# Tuning a nanobody against a DnaB helicase-like protein

The target is a DnaB helicase-like protein from Morganellaceae.

Target sequence: MNVYDLEMAVISGLLSGGATPDAYDVLAILPDEAFSSVHLRRVYGEIKKQALSSAIIDPFFIADAMGEERGILANLLELAKTPVWRANLKGYAEKVMRYWRVRQVTDLINRYQQELCSDF

Starting nanobody and first template, numbered sequentially along the chain: QVQLQESGGGSVQAGGSLRLSCVASGSISSFYSVDWYRQAPGKQRELVAGIFKPWFTLYGDFVKGRFTISRDNAKNTVYLQMDSLKPEDTAVYYCAAEKLDGGIDPYKYWGHGTQVTVSS

Predicted complex (target, then binder):
């Protein structure tokens, strides 16, 4: 299972499971920037916003809030079909966090290398 | 390894249309995402449109239905159809693609960019 499969599993688990205690545990620990996919990050941000403001996680409300983007509801319903064991939602989120930690270290190293090269 | 080549930029009057193309040297089916970004002088690079997996599309808020992203796997090309262009759309437009290396981090590949200029 690669990083995008894990990110999709988190989103699918939230969309299909709704606003459960496990969902709120994930929302408390997993920041938006932990998602490597800009697409999944934007969906996750809207899920978090509605869960915290309205205690609802529902693809129809999320699609409505994400506006008039073409096919957004169909995209969300397709994401919700991603096979997941919902009992593992927190486990998926923890693995996404670990990939994010690795990316942060890698990005830091690359930035320092760029700075050293730009002095030439 | 992967090279991305943008084309289709140029000058157009406000209200006009342009179609940008992004041709990849490798198979675009191997990428998790192919996206268009833009950057005007002195501004941060921003997402214009993207395709995550072959079916999930996303647009920047400023697009408001004016642009359409699509892909043609047979031609190994992603298109950005830009309609109802405004002077504020003037920027360098970049194609970006992501694929996994070893399942740890996405690698993001960038094209060289194509200039789009929209006159009043």
């Amino acid at each position: 299972m690669n990083v995008y499969d894990l990110e999709m599993a988190v989103i699918s688990g939230l969309l299909s499971g709704g606003a459960t205690p496990d969902a709120y545990d994930v929302l408390a620990i997993l920041p938006d920037e932990a998602f490597s996919s800009v697409h999944l990050r934007r969906v996750y941000g809207e899920i978090k916003k509605q869960a915290l403001s309205s205690a609802i996680i529902d693809p129809f409300f999320i699609a409505d809030a994400m506006g008039e983007e073409r096919g957004i509801l169909a995209n969300l319903l397709e994401l919700a079909k991603t096979p997941v064991w919902r009992a593992n939602l927190k486990g998926y989120a923890e693995k996404v966090m670990r990939y994010w930690r690795v990316r942060q270290v890698t990005d830091l190293i690359n930035r320092y290398q760029q700075e050293l090269c730009s002095d030439f | 390894q992967v090279q991305l080549q943008e084309s289709g930029g140029g000058s157009v009057q406000a209200g006009g249309s342009l179609r940008l193309s992004c041709v990849a040297s490798g198979s675009i089916s191997s990428f998790y995402s192919v996206d268009w970004y833009r950057q005007a002088p002195g501004k941060q690079r921003e997402l214009v449109a993207g395709i995550f997996k072959p079916w999930f599309t996303l647009y920047g808020d400023f697009v408001k239905g004016r642009f359409t992203i699509s892909r043609d796997n047979a031609k190994n090309t992603v298109y950005l159809q830009m309609d109802s262009l405004k002077p504020e759309d003037t920027a360098v437009y970049y194609c970006a693609a992501e694929k996994l290396d070893g399942g740890i981090d996405p690698y993001k590949y960038w094209g060289h960019g194509t200039q789009v200029t929209v006159s009043s």

All structures and effects on binding here are computed estimates, untested by experiment.

## The CDR2 and CDR3 loops

Round 1. Say we engineer Phe56Trp/Leu58Phe/Pro106Arg into the binder. Gain, loss, or no real change in binding?

Prediction: Loss, so the template stays. In it, Phe56 lies against target His39, Val43, Asn75 and Leu79, Leu58 against target His39 and Arg42, and Pro106 against target Tyr4 and Ser36. The larger replacements may crowd these sites, but the variant cannot be placed reliably enough to tell.

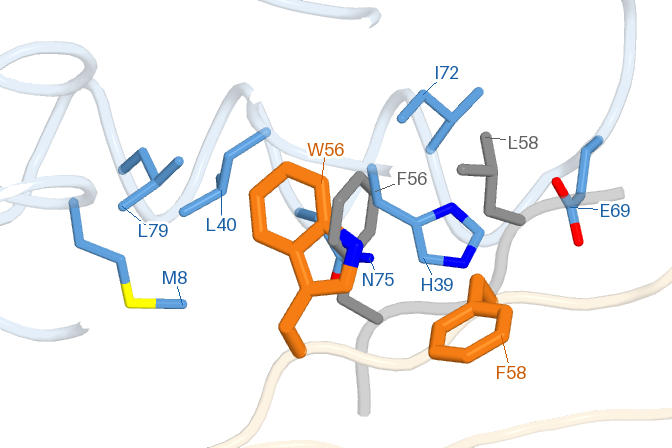
Phe56Trp/Leu58Phe near target His39, Asn75 and Leu79, with old side chains gray, new ones orange and target residues blue. Only one of the repeated predictions is pictured each time, with dashes for its possible hydrogen bonds; the text counts only contacts that most of the models share.

Round 2. True or false: Phe56Leu/Leu58Phe makes the nanobody a weaker binder.

Prediction: True, it becomes far weaker and is set aside. Both positions border target His39 in the template. Swapping their side chains keeps the pair hydrophobic, which suggests that shape matters too, though the new contacts are uncertain.

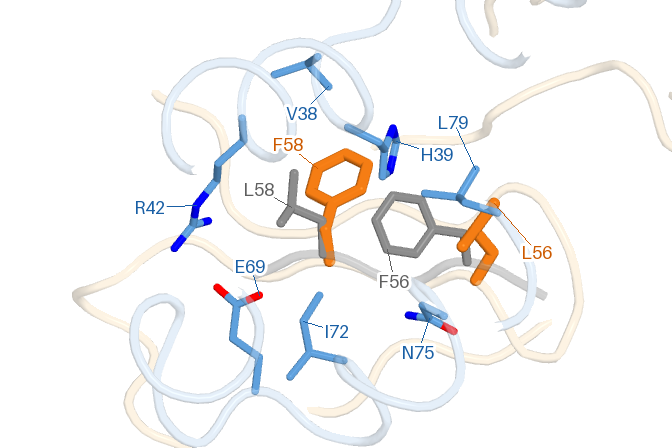
Phe56Leu/Leu58Phe overlaid on the template's pose, near target His39, Arg42 and Leu79.

Round 3. Should Trp55Arg/Phe56Gln/Ile104Leu be avoided?

Prediction: Yes, modeled binding drops sharply, and the template stands. Binder Trp55 and Phe56 both cover target Leu79, while Ile104 meets target Val102. No dependable pose emerges, but replacing the aromatic rings with polar groups plausibly costs hydrophobic packing.

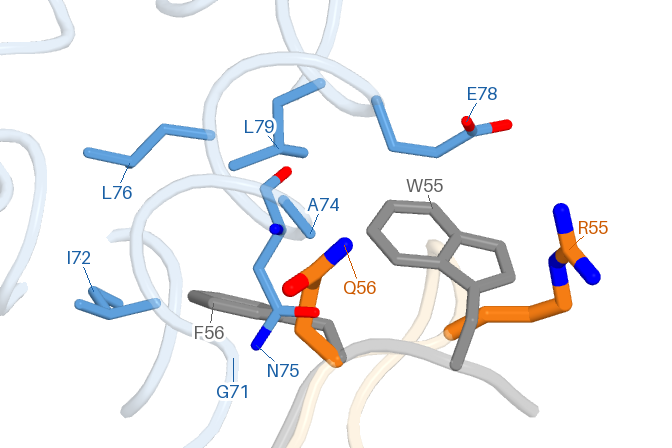
Trp55Arg/Phe56Gln overlaid on the template's pose, near target Asn75, Glu78 and Leu79.

Round 4. Does Asp101Leu/Gly103Glu/Asp105Ile weaken the interaction with the target?

Prediction: No, it tightens, and this becomes the template. Where Gly103 had no lasting contact, Glu103 rests against target Asn2 and forms a backbone-to-backbone hydrogen bond with target Val3. Ile105 meets target Arg103 as the aspartate did, and position 101 stays free. Binder Trp55 also gains target Asn75, and Pro106 gains target Arg103. Anchoring CDR3 to the start of the target chain may help, though no mutation is tested alone.

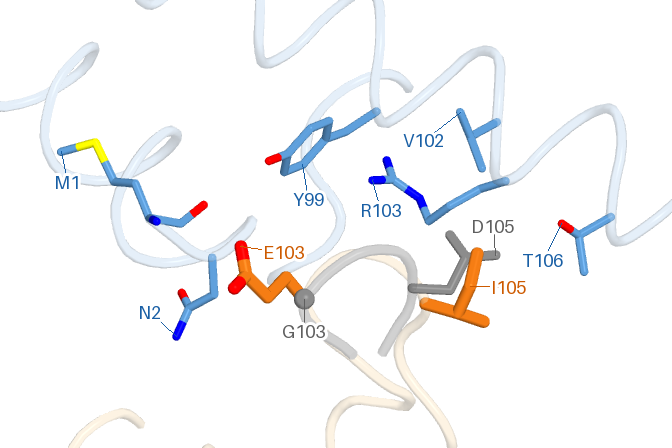
Gly103Glu/Asp105Ile near target Asn2, Val102 and Arg103.

Round 5. Say we introduce Lys53Thr/Lys99Leu/Leu100Ile. Gain, loss, or no real change?

Prediction: No real change, and the mutations are not kept. Thr53 still meets target Met8, and Ile100 still lies along target Asn2, Val3 and Tyr4. Binder position 99 loses only a glancing touch on that tyrosine, so the packing is largely preserved.

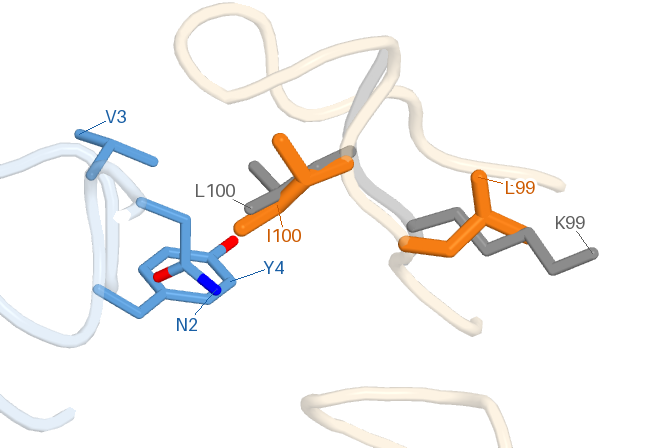
Lys99Leu/Leu100Ile near target Asn2, Val3 and Tyr4.

## Around target Tyr4 and His39

Round 6. True or false: Phe56Tyr/Glu98Ile makes the nanobody a weaker binder.

Prediction: True, much weaker, so the template stays. Tyrosine adds a hydroxyl to a ring packed near target Val43, Ile72 and Leu79, while isoleucine removes the carboxylate of Glu98, a hydrogen-bond partner of target Tyr4. Either could hurt, and the variant's placement is too uncertain to separate them.

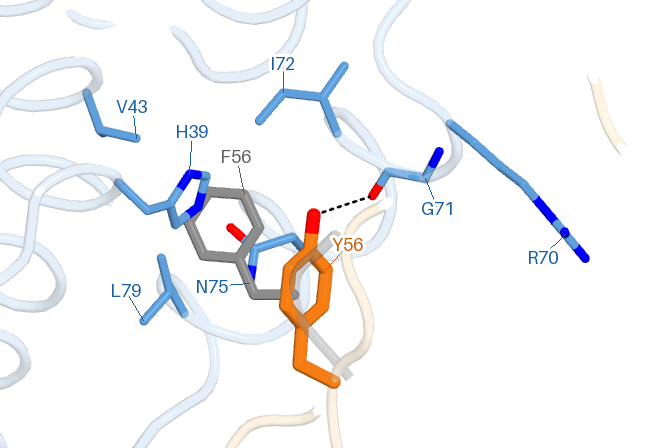
Phe56Tyr near target His39, Val43, Ile72 and Leu79.

Round 7. Should Ile51Leu/Phe52Leu/Pro106Ser be avoided?

Prediction: Yes, expected binding drops, and the set is discarded. Leu52 keeps target His39 and Leu40 but loses the phenyl ring's reach to target Tyr4, Met8 and Ser37, a likely cost. Ser106 trades target Ser36 and Arg103 for packing and a hydrogen bond with target Tyr4. Position 51 still only grazes target His39.

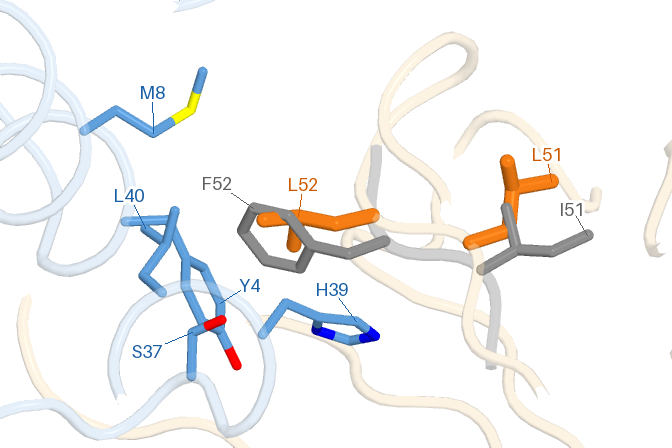
Ile51Leu/Phe52Leu near target Tyr4, Met8, His39 and Leu40.

Round 8. Does Tyr32Leu/Phe52Tyr/Leu58Phe weaken the interaction?

Prediction: Yes, greatly, and the template is unchanged. Binder Tyr32 hydrogen-bonds to target Asn2 and leans on target Tyr4, a dual role that a leucine side chain cannot fill. The other mutations add bulk beside target His39. Without a trustworthy pose, both explanations remain tentative.

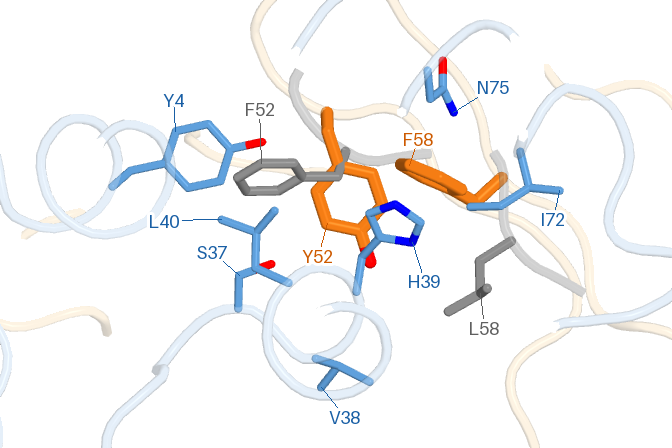
Phe52Tyr/Leu58Phe near target Tyr4, His39 and Leu40.

Round 9. Say we build Gly50Ser/Leu58Ile into the binder. Gain, loss, or no real change?

Prediction: A large loss, so neither is kept. The backbone of binder Gly50 hydrogen-bonds to target His39, which Leu58 also contacts. A new side chain at 50 or branching nearer the backbone at 58 might disturb that fit, but the variant's contacts are unresolved.

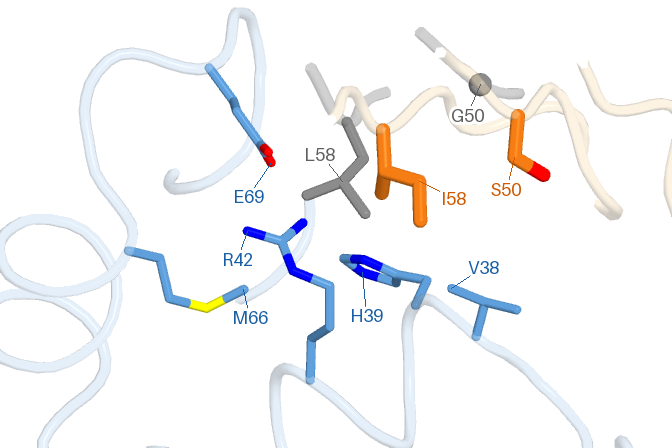
Gly50Ser/Leu58Ile near target Val38, His39 and Arg42.

Round 10. True or false: Phe56Gln/Glu98Phe weakens binding.

Prediction: True, by a wide margin, and the template stands. Glutamine is a polar substitute for the ring facing target Val43, Ile72 and Leu79, and a phenyl ring cannot replace Glu98's hydrogen bond to target Tyr4. The chemistry seems mismatched at both sites, although no reliable structure confirms it.

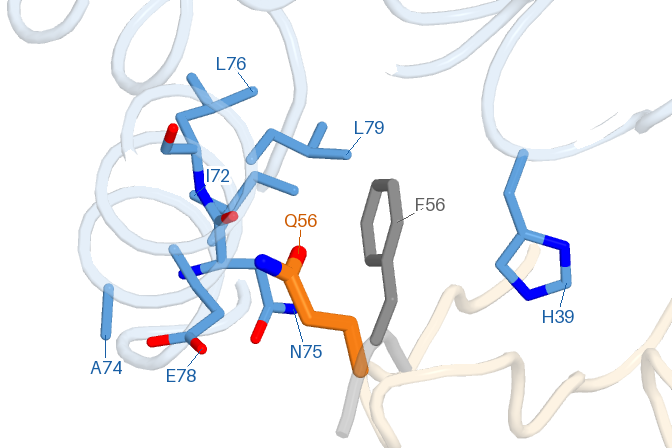
Phe56Gln overlaid on the template's pose, near target His39, Ile72 and Leu79.

Round 11. Should Phe52Val/Leu100Asp/Glu103Asn be avoided?

Prediction: Yes, computed binding falls steeply, and the variant, lacking a clear pose, is dropped. Valine is probably too short to span target Tyr4 to Leu40 as Phe52 does. Asp100 puts a charge where leucine lay along target Asn2, Val3 and Tyr4, and Asn103 shortens another side chain touching that stretch.

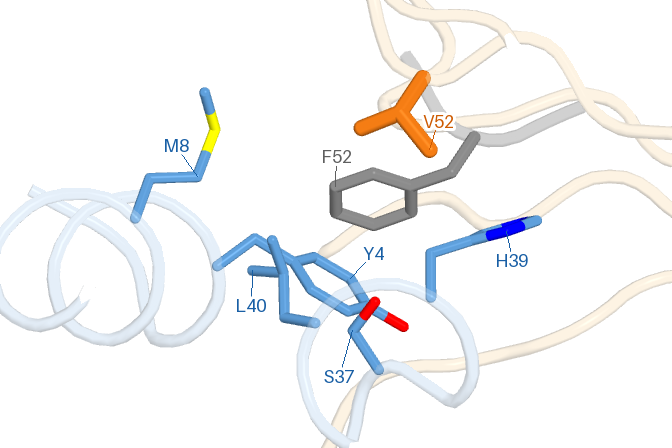
Phe52Val near target Tyr4, Met8, His39 and Leu40.

Round 12. Does Phe52Thr/Trp55Val/Glu98Leu weaken the interaction?

Prediction: Yes, severely, so the template stays. The binder gives up the ring against target His39 and Leu40, the ring over target Glu78 and Leu79, and a polar partner for target Tyr4. Any of these could matter, and where the variant would sit is unclear.

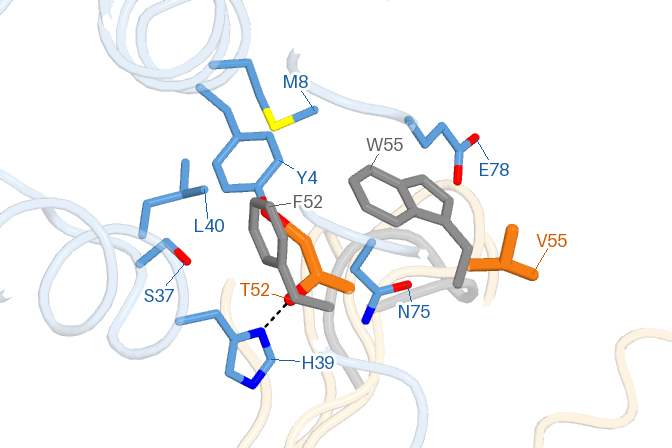
Phe52Thr/Trp55Val near target Tyr4, His39, Leu40 and Glu78.

## CDR2 and the target helix around Asn75

Round 13. Say we make Ile51Ser/Trp55His/Glu103Gln. Gain, loss, or no real change?

Prediction: A large loss, and the set is rejected. Histidine offers less surface than Trp55 to target Asn75, Glu78 and Leu79. Ile51 only brushes target His39 but may support its own loop, while Gln103 could in principle keep the backbone bond to target Val3. The modeled complex is too uncertain to assign blame.

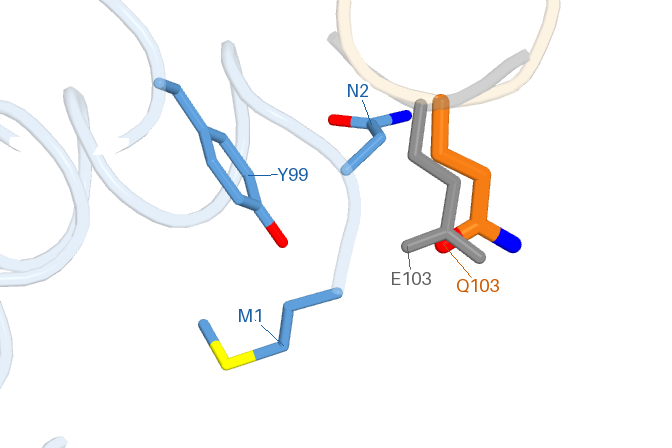
Glu103Gln near target Met1, Asn2 and Tyr99.

Round 14. True or false: Pro54Gly/Thr57Ile makes the nanobody a weaker binder.

Prediction: False, it becomes stronger and takes over as the template. Position 54 has no lasting target contact before or after. Position 57 exchanges a backbone hydrogen bond to target Asn75 for light touches on target His39, Ile72 and Asn75. These contacts do not explain the gain, though glycine's flexibility may let the neighboring aromatics settle better.

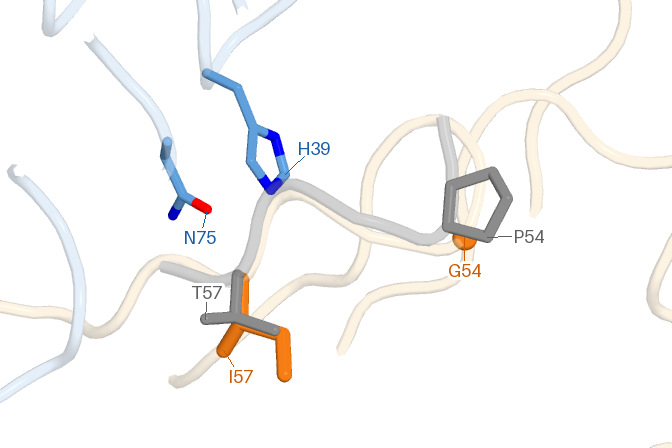
Pro54Gly/Thr57Ile near target His39 and Asn75.

Round 15. Should Phe52Asn/Trp55Leu/Ile104Glu be avoided?

Prediction: Yes, modeled binding drops sharply, and the template holds. Asn52 retains target His39 but loses target Tyr4, Ser37 and Leu40. Leu55 makes none of tryptophan's contacts with the helix, and Glu104 keeps target Tyr99 but loses target Val102. Binder Phe56 also leaves target Leu79, pointing to a broad loss of hydrophobic packing.

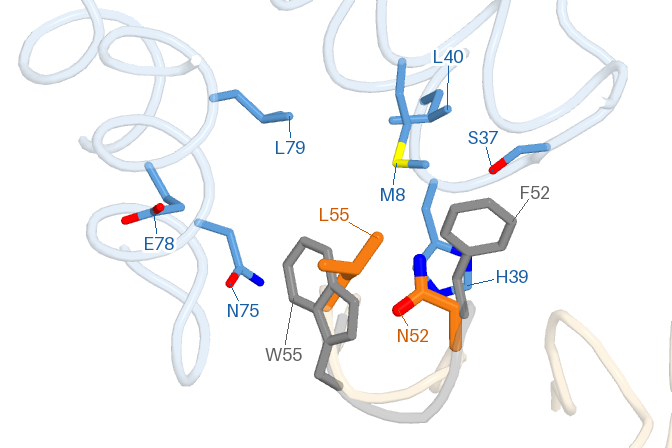
Phe52Asn/Trp55Leu near target His39, Leu40, Glu78 and Leu79.

Round 16. Does Trp55Phe/Leu58Gly weaken the interaction?

Prediction: No, it is essentially unaffected, and the template is retained. Phe55 keeps target Glu78 and Leu79 and swaps target Asn75 for Met8, suggesting that a smaller hydrophobic ring can serve. Gly58 only skims target His39 and Arg42, but binder Leu47 now meets target Val38 and His39, and binder Asp35 hydrogen-bonds to that histidine. This may offset the lost leucine packing and the lost backbone bonds from Gly50 and Phe56 to target His39.

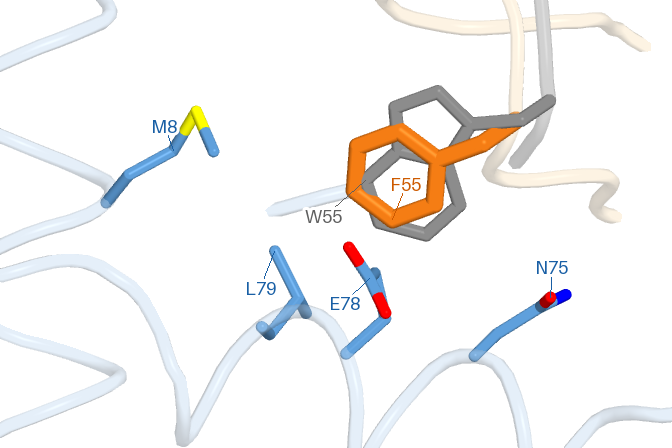
Trp55Phe near target Met8, Asn75, Glu78 and Leu79.

Round 17. Say we engineer in Phe56Tyr/Pro106Ala. Gain, loss, or no real change?

Prediction: Loss, so neither is adopted. Tyr56 reproduces phenylalanine's contacts, while Ala106 leaves target Ser36 and Arg103 for target Tyr4. Binder Asp61 loses its salt bridge to target Arg42, and Leu100 loses target Val3. Removing a rigid proline may unsettle CDR3, but a cost from the new hydroxyl cannot be excluded.

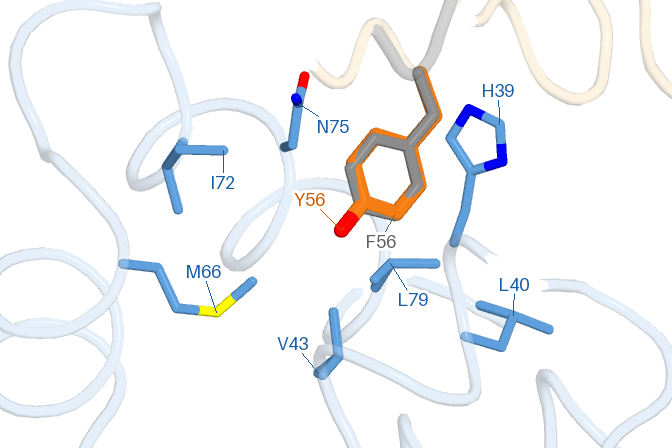
Phe56Tyr near target His39, Val43, Asn75 and Leu79.

## CDR1 and the neighboring loops

Round 18. True or false: Phe52Ile/Tyr59Glu weakens binding.

Prediction: True, it becomes far weaker, and the template stays. Ile52 holds only target His39, giving up target Tyr4, Ser37 and Leu40. Binder Tyr32 shifts its hydrogen bond from target Asn2 to Ser37, and Gly50 and Phe56 lose their backbone bonds to target His39. Glu59 keeps the backbone bond to target Arg42 and adds a salt bridge to target Arg70, apparently too little to compensate.

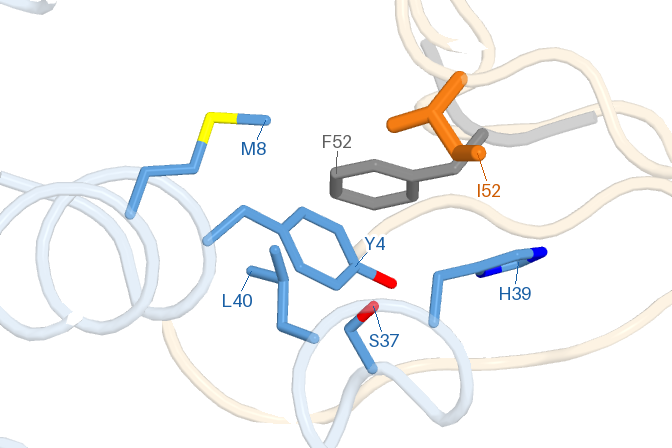
Phe52Ile near target Tyr4, Ser37, His39 and Leu40.

Round 19. Should Ser29Leu/Ser33Ala/Gly102Asn be avoided?

Prediction: No, it boosts computed binding and is carried forward. None of these positions touches the target consistently, before or after, and binder Leu100 even loses target Val3. The contacts leave the gain unexplained, and an effect on loop shape is only a possibility.

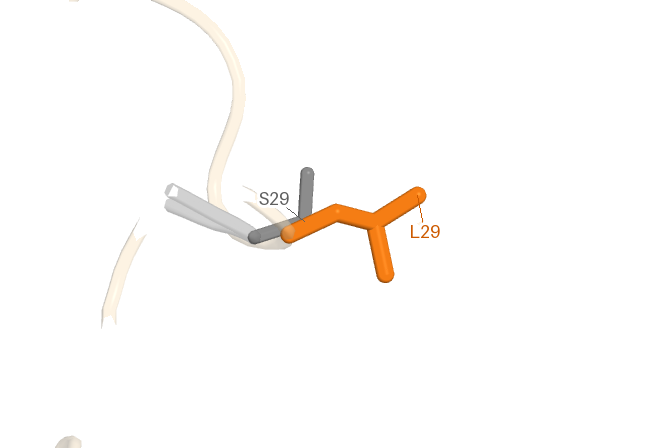
Ser29Leu, with no target residue close enough to be drawn.

## The interface as a whole

The best design comes from round 19 and carries Ser29Leu/Ser33Ala/Pro54Gly/Thr57Ile/Asp101Leu/Gly102Asn/Gly103Glu/Asp105Ile. It is predicted to bind far better than the starting nanobody, with moderate confidence in the modeled interface.

Final sequence: QVQLQESGGGSVQAGGSLRLSCVASGSILSFYAVDWYRQAPGKQRELVAGIFKGWFILYGDFVKGRFTISRDNAKNTVYLQMDSLKPEDTAVYYCAAEKLLNEIIPYKYWGHGTQVTVSS

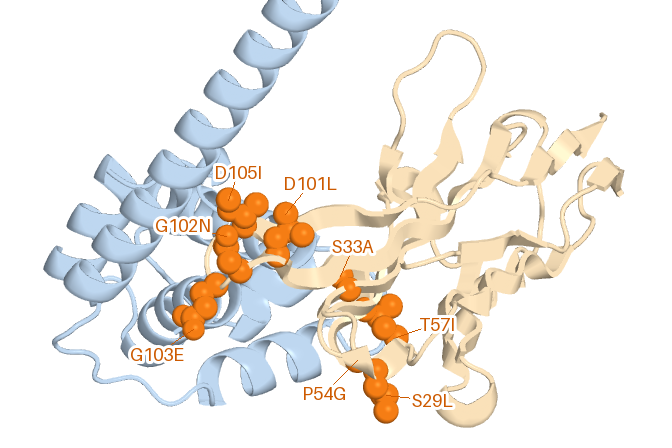
The final complex, with the target pale blue, the binder pale orange and side chains that differ from the start as orange spheres.

What does this target want from a binder? Mutations always come in groups here, so preferences at single positions are inferences. The predictions favor an aromatic core in CDR2: Phe52 spanning target Tyr4, His39 and Leu40, Phe56 against target His39, Val43 and Leu79, and tryptophan or phenylalanine at 55 over target Glu78 and Leu79. Every variant that replaces Phe52 or Phe56 fares worse, even with another aromatic.

Around that core, they favor keeping hydrogen bonds from binder Tyr32, Gly50 and Glu98 to target Asn2, His39 and Tyr4, respectively. In CDR3, they favor leucine or isoleucine at 100, Glu103 beside target Asn2 and Val3, isoleucines at 104 and 105, and Pro106.

They argue against small or polar replacements for the core aromatics. Position 58 tolerates glycine alongside Phe55, whereas phenylalanine and isoleucine there appear only in losing variants. All the predicted gains leave the aromatic core intact and change positions at its edges or away from the target.